The target is the protein component of ribonuclease P from Alphaproteobacteria, part of the enzyme that trims the 5′ ends of precursor tRNAs. The site in question combines a helical stretch near its C-terminus with neighboring strands and loops, and the binder is a 118-residue nanobody.

Target sequence: MIKNGDTVDKKKFLLEKITKHADYAEMKKGYKISTPGFILQGKPRTDDNLINLNVARYGITCSKRIGNAVRRNRAKRRLRSLVANILPSSGLKGWDYVLIGKINSTENLPFHILKEDLTAALTKMYHRTDKEIEKY

Starting nanobody: QVQLQESGGGLVQAGGSLRLSCAASGSTFSILRMGWYRQAPGKEREFVAAIGLFGSTNYADSVKGRFTISRDNAKNTVYLQMNSLKPEDTAVYYCAVNWGRRGEYEYWGQGTQVTVSS

Structure prediction before any mutation:
Amino acid sequence: MIKNGDTVDKKKFLLEKITKHADYAEMKKGYKISTPGFILQGKPRTDDNLINLNVARYGITCSKRIGNAVRRNRAKRRLRSLVANILPSSGLKGWDYVLIGKINSTENLPFHILKEDLTAALTKMYHRTDKEIEKY
Amino acid sequence: QVQLQESGGGLVQAGGSLRLSCAASGSTFSILRMGWYRQAPGKEREFVAAIGLFGSTNYADSVKGRFTISRDNAKNTVYLQMNSLKPEDTAVYYCAVNWGRRGEYEYWGQGTQVTVSS
Repeated sequence: MIKNGDTVDKKKFLLEKITKHADYAEMKKGYKISTPGFILQGKPRTDDNLINLNVARYGITCSKRIGNAVRRNRAKRRLRSLVANILPSSGLKGWDYVLIGKINSTENLPFHILKEDLTAALTKMYHRTDKEIEKY
Repeated sequence: QVQLQESGGGLVQAGGSLRLSCAASGSTFSILRMGWYRQAPGKEREFVAAIGLFGSTNYADSVKGRFTISRDNAKNTVYLQMNSLKPEDTAVYYCAVNWGRRGEYEYWGQGTQVTVSS
């Protein structure tokens, strides 16, 4: 039974950018899933003082091997759009994610394929954490 | 900061049942593992059961077939259905959770007493 007059609290998914080099370096300790159009790194943040655990964070890396500045910037834009489209519904609060661009495919795969691949990669990554429960 | 509140403990006759609950409050982050441990007087704390975010479970051999762990992710609450209770199940039962590193529980509850009489 719902009380009249109560306002339903709506929690928005907060997504912030990873800015510190050390936090990018810490992604090596997490999970890694390769897709045709990018590599996904993800890890939960541990109990770090002062870190807001109510947000997910993201980072994007596109190396010079992708191509010239115009090509790298296009790859970065596509990955930023991908993050904005997928993480609000499929990301986990308290997690960090980094997407690493790949030569040609980040720029050139259809965007709907990138979306499907990120969703599947996140699901695979999360199920890996549950397999660790099975090992105890 | 995460707070854990256990409930559902009590006194029960051997062969009876209890259902423990543990709600994680003060947290909006995704909890990767929730579990139950127990400690009888003079003994070390021992593992009882754990459940992952997507429902994988693990049980101590001494409780398999009698205890069932479950969770409600929307409420960040874990449950332990304890059936066919034995006097040796008498202990303080602790809820534990983590959201981080594999193999570590970062927060623990205060415990709830379960006493099984013969």

Everything said here about binding, structures and outcomes alike, comes from computational prediction rather than measurement.

In the starting model, the nanobody's CDR1 loop lay against target L53, N54, L92, K93 and W95. CDR2 met the helix around target D130, and CDR3 reached target R45 and D47. Each variant was made from the parent sequence, meaning the best design up to that point, and compared with it.

L53V, in the binder's CDR2, is worth a look because it was predicted to impair binding. The leucine had rested against target L92 while its backbone hydrogen-bonded to target D130. With valine, the nanobody could not be placed reliably. Valine is shorter and branches next to the backbone, so it may have lost reach toward L92 or disturbed the loop. Leucine stayed.

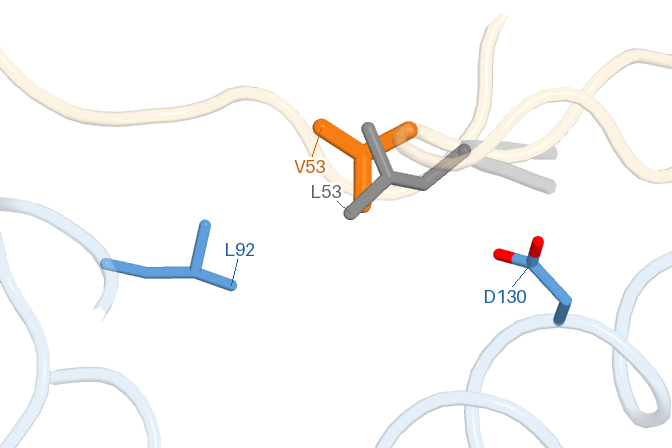
Binder L53V, with the old side chain in gray, the new one in orange, and target L92 and D130 in blue. Dashes in these pictures mark polar contacts in a single prediction; the discussion ignores those that don't recur across predictions.

L32W, in CDR1, made the binder inferior to the parent sequence in predicted binding. Binder L32 had sat against target P44 and W95, and the variant had no convincing binding mode. Tryptophan is also hydrophobic, but its double ring probably needed more room than this spot offered. The substitution was dropped.

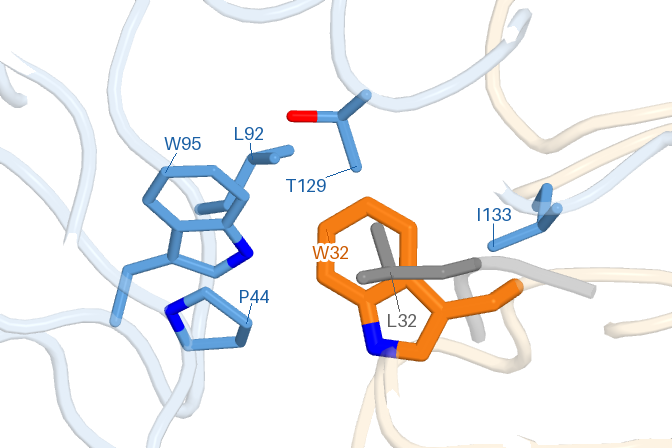
Binder L32W among target P44, L92, W95, T129 and I133.

E106H, in CDR3, left modelled binding about unchanged. The glutamate had made no consistent contact, and the histidine only grazed target D47. The nanobody shifted, and binder R33 lost its salt bridge to target E132, which suggests that this charge pair was not essential. With no clear gain, E106 was retained.

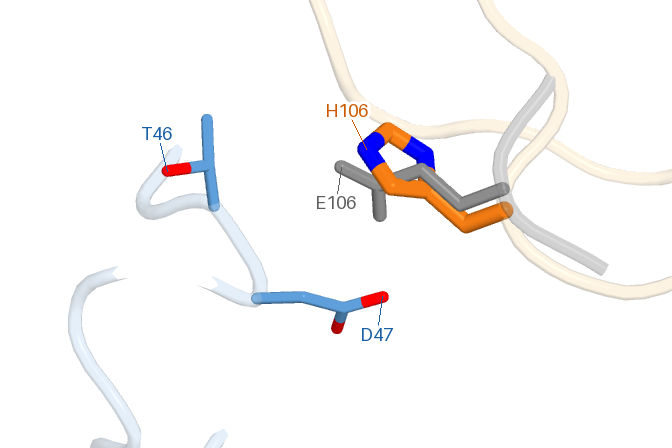
Binder E106H near target T46 and D47.

For the CDR1 variant S30R, predicted affinity was lower than the parent's. Binder S30 had nestled against target L92 and shared a backbone-to-backbone hydrogen bond with target K93. The arginine variant yielded no trustworthy complex. Such a bond holds two chains close together, plausibly leaving little space for a long, charged side chain. Serine was kept.

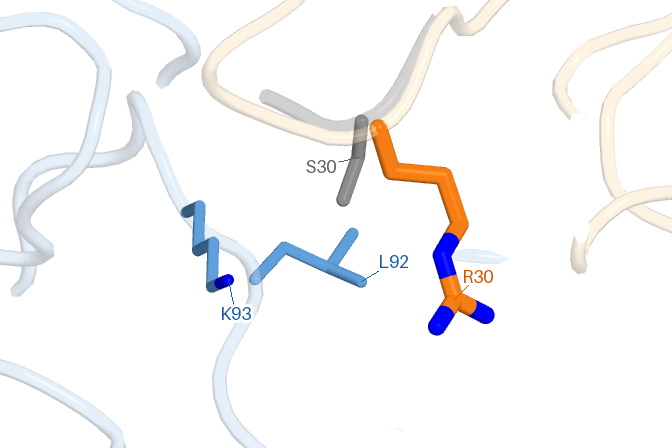
Binder S30R beside target L92 and K93, with the variant superimposed on the earlier design's pose.

G52F, in CDR2, deserves attention because it was computed to impair binding. The glycine had lightly brushed target D130 and I133, and with phenylalanine the nanobody's position became uncertain. The backbones of binder residues 53 to 56 all hydrogen-bonded to D130, so a ring added right beside them may have pushed the loop off the helix. Glycine remained.

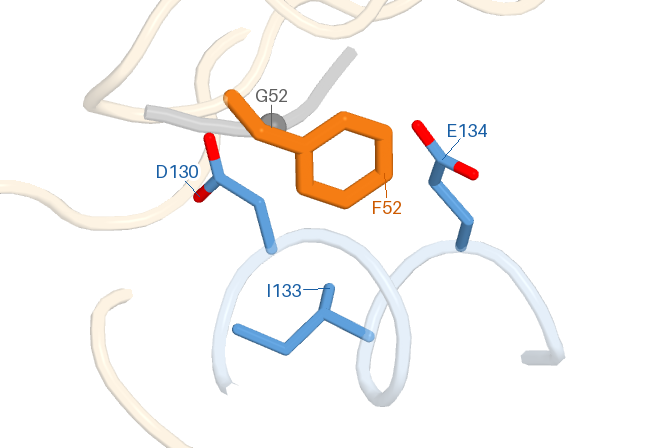
Binder G52F with target D130, I133 and E134.

In terms of expected binding, F29S in CDR1 put the binder on par with the parent sequence. The phenylalanine had leaned on target L53, whereas serine made only glancing contact with that residue and target G94. Elsewhere, binder R33 lost its salt bridge to target E132 but met target Y136, binder N58 gained a hydrogen bond to the backbone of target E134, and binder W99 left target D47. Either the ring mattered little or these changes offset one another. The parent kept F29.

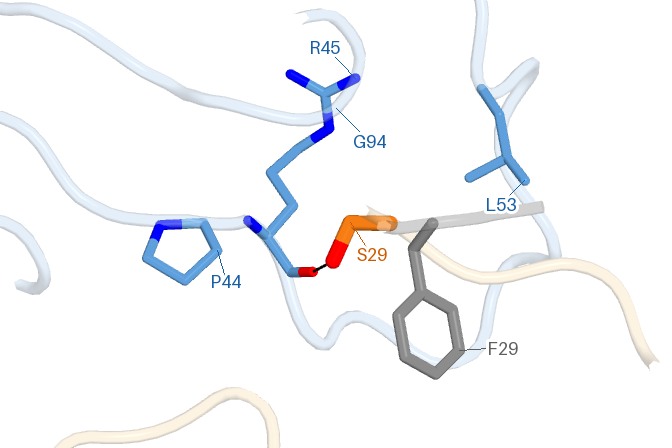
Binder F29S near target P44, R45, L53 and G94, with the old binder superimposed on the new pose.

T28A, also in CDR1, left predicted binding essentially where it was. Threonine had hydrogen-bonded to target N54, while alanine, which has no hydroxyl, merely skimmed target L53, N54 and K93. The bond apparently contributed little, as is common when water can replace a polar partner. The substitution was not adopted.

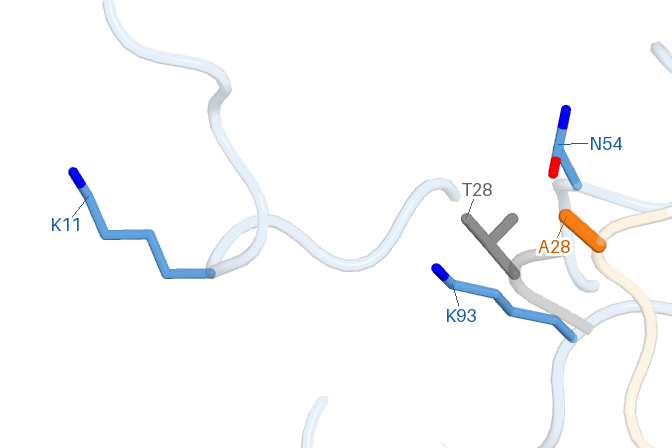
Binder T28A with target K11, N54 and K93.

The CDR3 variant G100L had lower computed affinity than the parent. Glycine had made only faint contact with target P44, yet the leucine variant found no dependable fit. That faint contact does not explain the loss, though the loop may have needed glycine's small size or backbone freedom. G100 stayed.

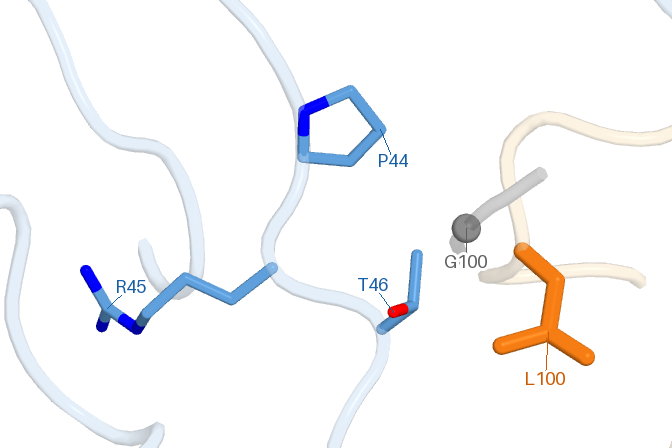
Binder G100L beside target P44, R45 and T46.

F54M, in CDR2, merits a look because it was predicted to improve binding greatly. Phenylalanine had lain against target Y126 and D130. Methionine kept both contacts and the backbone hydrogen bond to D130, and it also reached target H127. Binder R33 gained contact with target Y136 as well. A flexible, largely nonpolar chain probably followed the helix surface better than a rigid ring. This variant became the parent sequence.

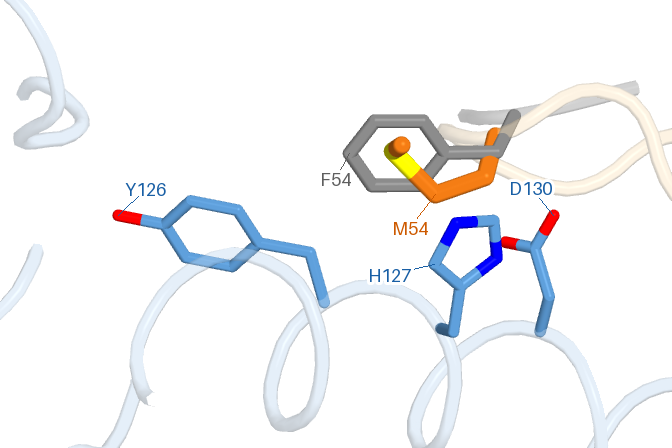
Binder F54M against target Y126, H127 and D130.

Y105F, in CDR3, made the binder superior to that new parent in modelled binding. The tyrosine had contacted target T46, but the phenylalanine settled against target Y136, in another part of the site. Losing the hydroxyl may have favored this pairing of aromatic rings. The gain came even though binder R101 lost a salt bridge it had been making with target E132. Y105F was carried forward with F54M.

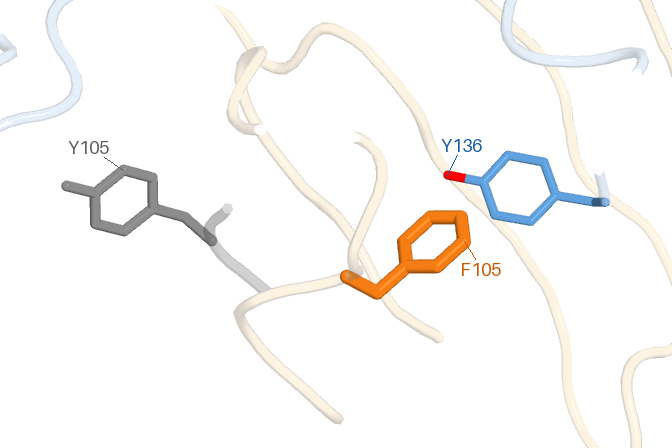
Binder Y105F and target Y136, with the old binder superimposed on the new pose.

M54N, in CDR2, sharply weakened predicted binding. Methionine had spanned target Y126, H127 and D130, whereas asparagine gave no reliable arrangement of the two proteins. Since phenylalanine had also supported a complex, binder position 54 seemed to need a sizable nonpolar side chain, which a short polar amide could not replace. Methionine stayed.

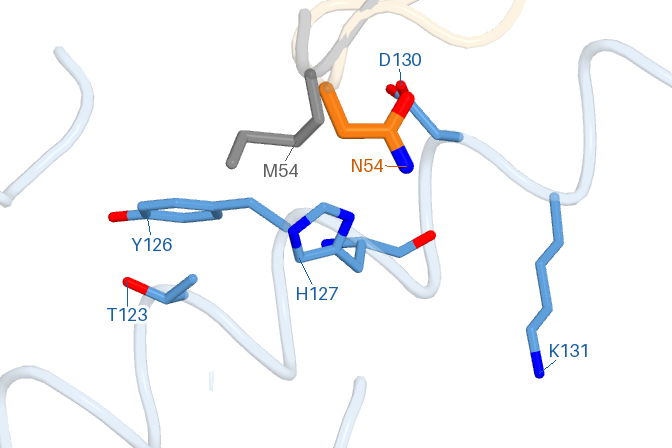
Binder M54N near target T123, Y126, H127, D130 and K131, with the variant superimposed on the earlier design's pose.

For R101E, a charge reversal in CDR3, expected affinity was similar to the parent's. Arginine had touched target T46 and formed a salt bridge with target D48, while glutamate lay against target Y31 and P44 instead. Binder R33 gained a hydrogen bond to the backbone of target T129, and binder W99 regained contact with target D47. The new contacts may have made up for the lost salt bridge. The parent was unchanged.

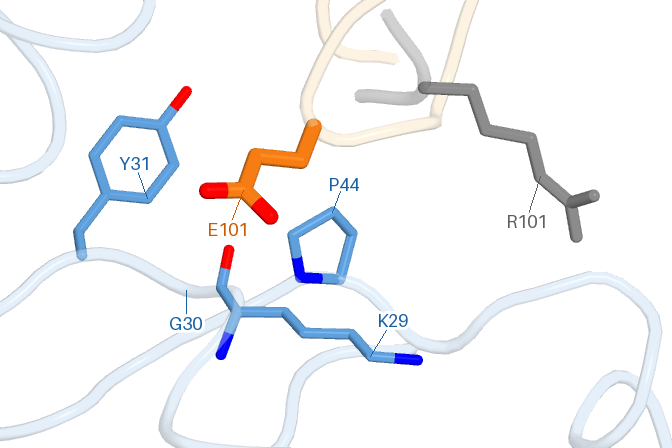
Binder R101E near target K29, G30, Y31 and P44, with the old binder superimposed on the new pose.

W99R, in CDR3, is of interest because it hardly moved predicted binding. In this parent, the tryptophan rested on target L53. Arginine preserved that contact, presumably through its long carbon stem, and added a hydrogen bond to the backbone of target R45. Binder S30 also recovered its backbone-to-backbone bond with target K93. The extra bonds brought no clear advantage, and the variant was set aside.

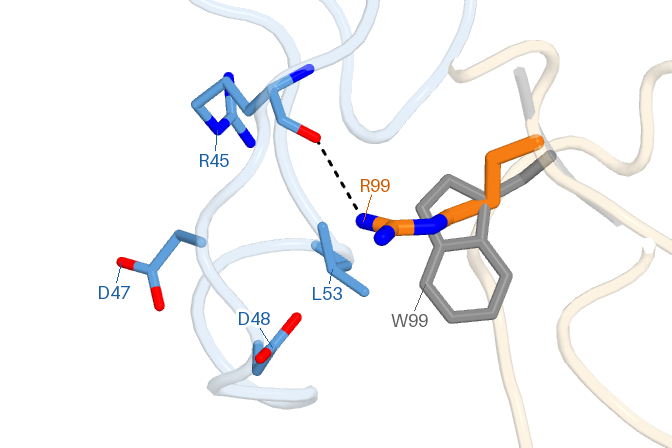
Binder W99R with target R45, D47, D48 and L53.

Together, S30I in CDR1 and F105L in CDR3 made the binder far inferior to the parent sequence in computed binding. Isoleucine still touched target L92 but lacked the hydrogen bond that serine's hydroxyl had made to the backbone of target K93. Leucine contacted target T46 instead of Y136, so the aromatic pairing was gone too. Either loss could have mattered, and neither substitution was tried alone. Both were discarded.

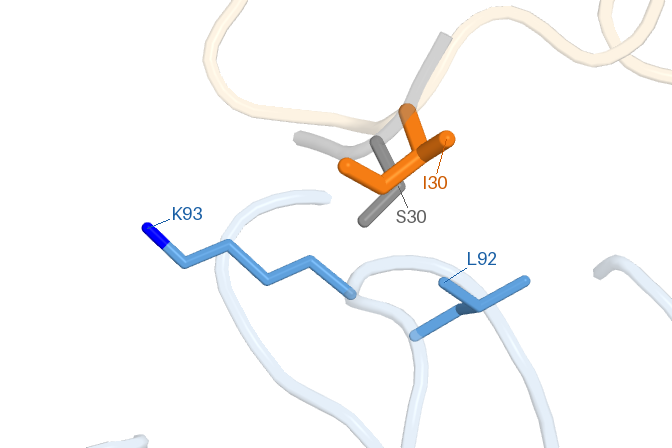
Binder S30I beside target L92 and K93.

W99R and R101F, combined in CDR3, strengthened predicted binding. Binder R99 again touched target L53 and hydrogen-bonded to the backbone of target R45. Binder position 101 gave up target T46 and D48, and its new ring lay against target K29, G30, Y31, K43 and P44, where tyrosine, proline and the lysine stems offer nonpolar surface. Elsewhere, binder S30 and R33 gained hydrogen bonds to the backbones of target K93 and T129, respectively, and binder S56 met target I133. W99R alone had been neutral on the same parent, which points to R101F as the deciding addition, although it may have depended on R99. Both were kept.

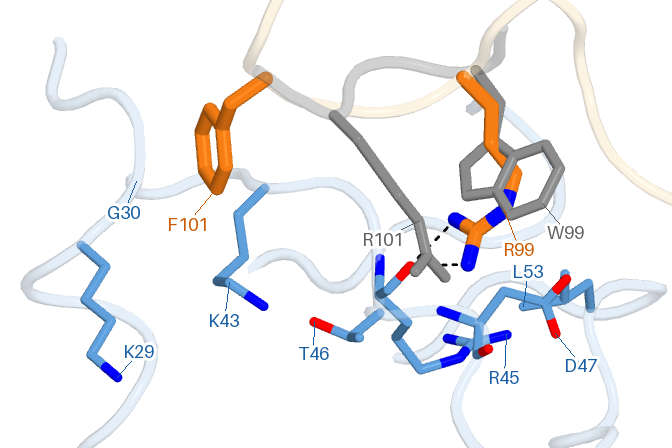
Binder W99R and R101F near target K29, G30, K43, R45 and L53, with the old binder superimposed on the new pose.

That variant was the best overall. It carried F54M, W99R, R101F and Y105F, and it was predicted to bind far better than the starting nanobody, with a confidently modelled interface.

Final nanobody: QVQLQESGGGLVQAGGSLRLSCAASGSTFSILRMGWYRQAPGKEREFVAAIGLMGSTNYADSVKGRFTISRDNAKNTVYLQMNSLKPEDTAVYYCAVNRGFRGEFEYWGQGTQVTVSS

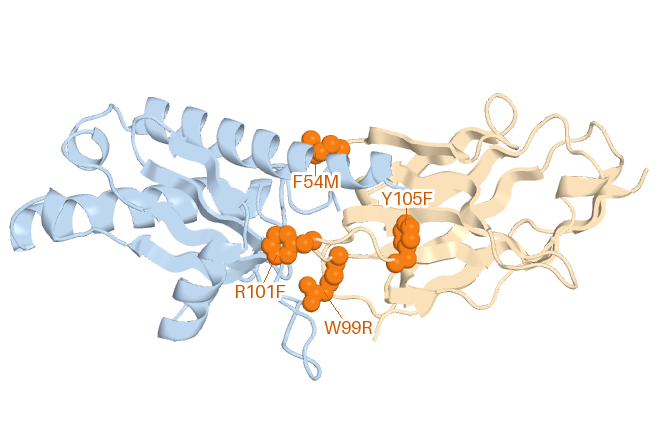
The whole final complex, with the target in pale blue, the binder in pale orange, and the side chains that differ from the start as orange spheres.

For this target, the predictions favor a binder whose CDR2 hugs the C-terminal helix, with the backbones of residues 53 to 56 hydrogen-bonded to target D130. Within that loop, they favor leucine at 53 against target L92 and Y126, and a long, flexible, nonpolar side chain at 54 across target Y126 and H127. In CDR1, they favor serine at 30 against the backbone of target K93, and a mid-sized leucine at 32 beside target W95. In CDR3, they favor phenylalanine at 105 against target Y136, and another at 101 on the patch around target Y31 and P44, accompanied by arginine at 99.

Binder positions 28, 29 and 106 tolerated the substitutions tried, and the salt bridges that came and went appeared dispensable. The predictions argue against bulk at binder G52 and G100, arginine at 30, tryptophan at 32, valine at 53, a short polar residue at 54, and the pairing of isoleucine at 30 with leucine at 105.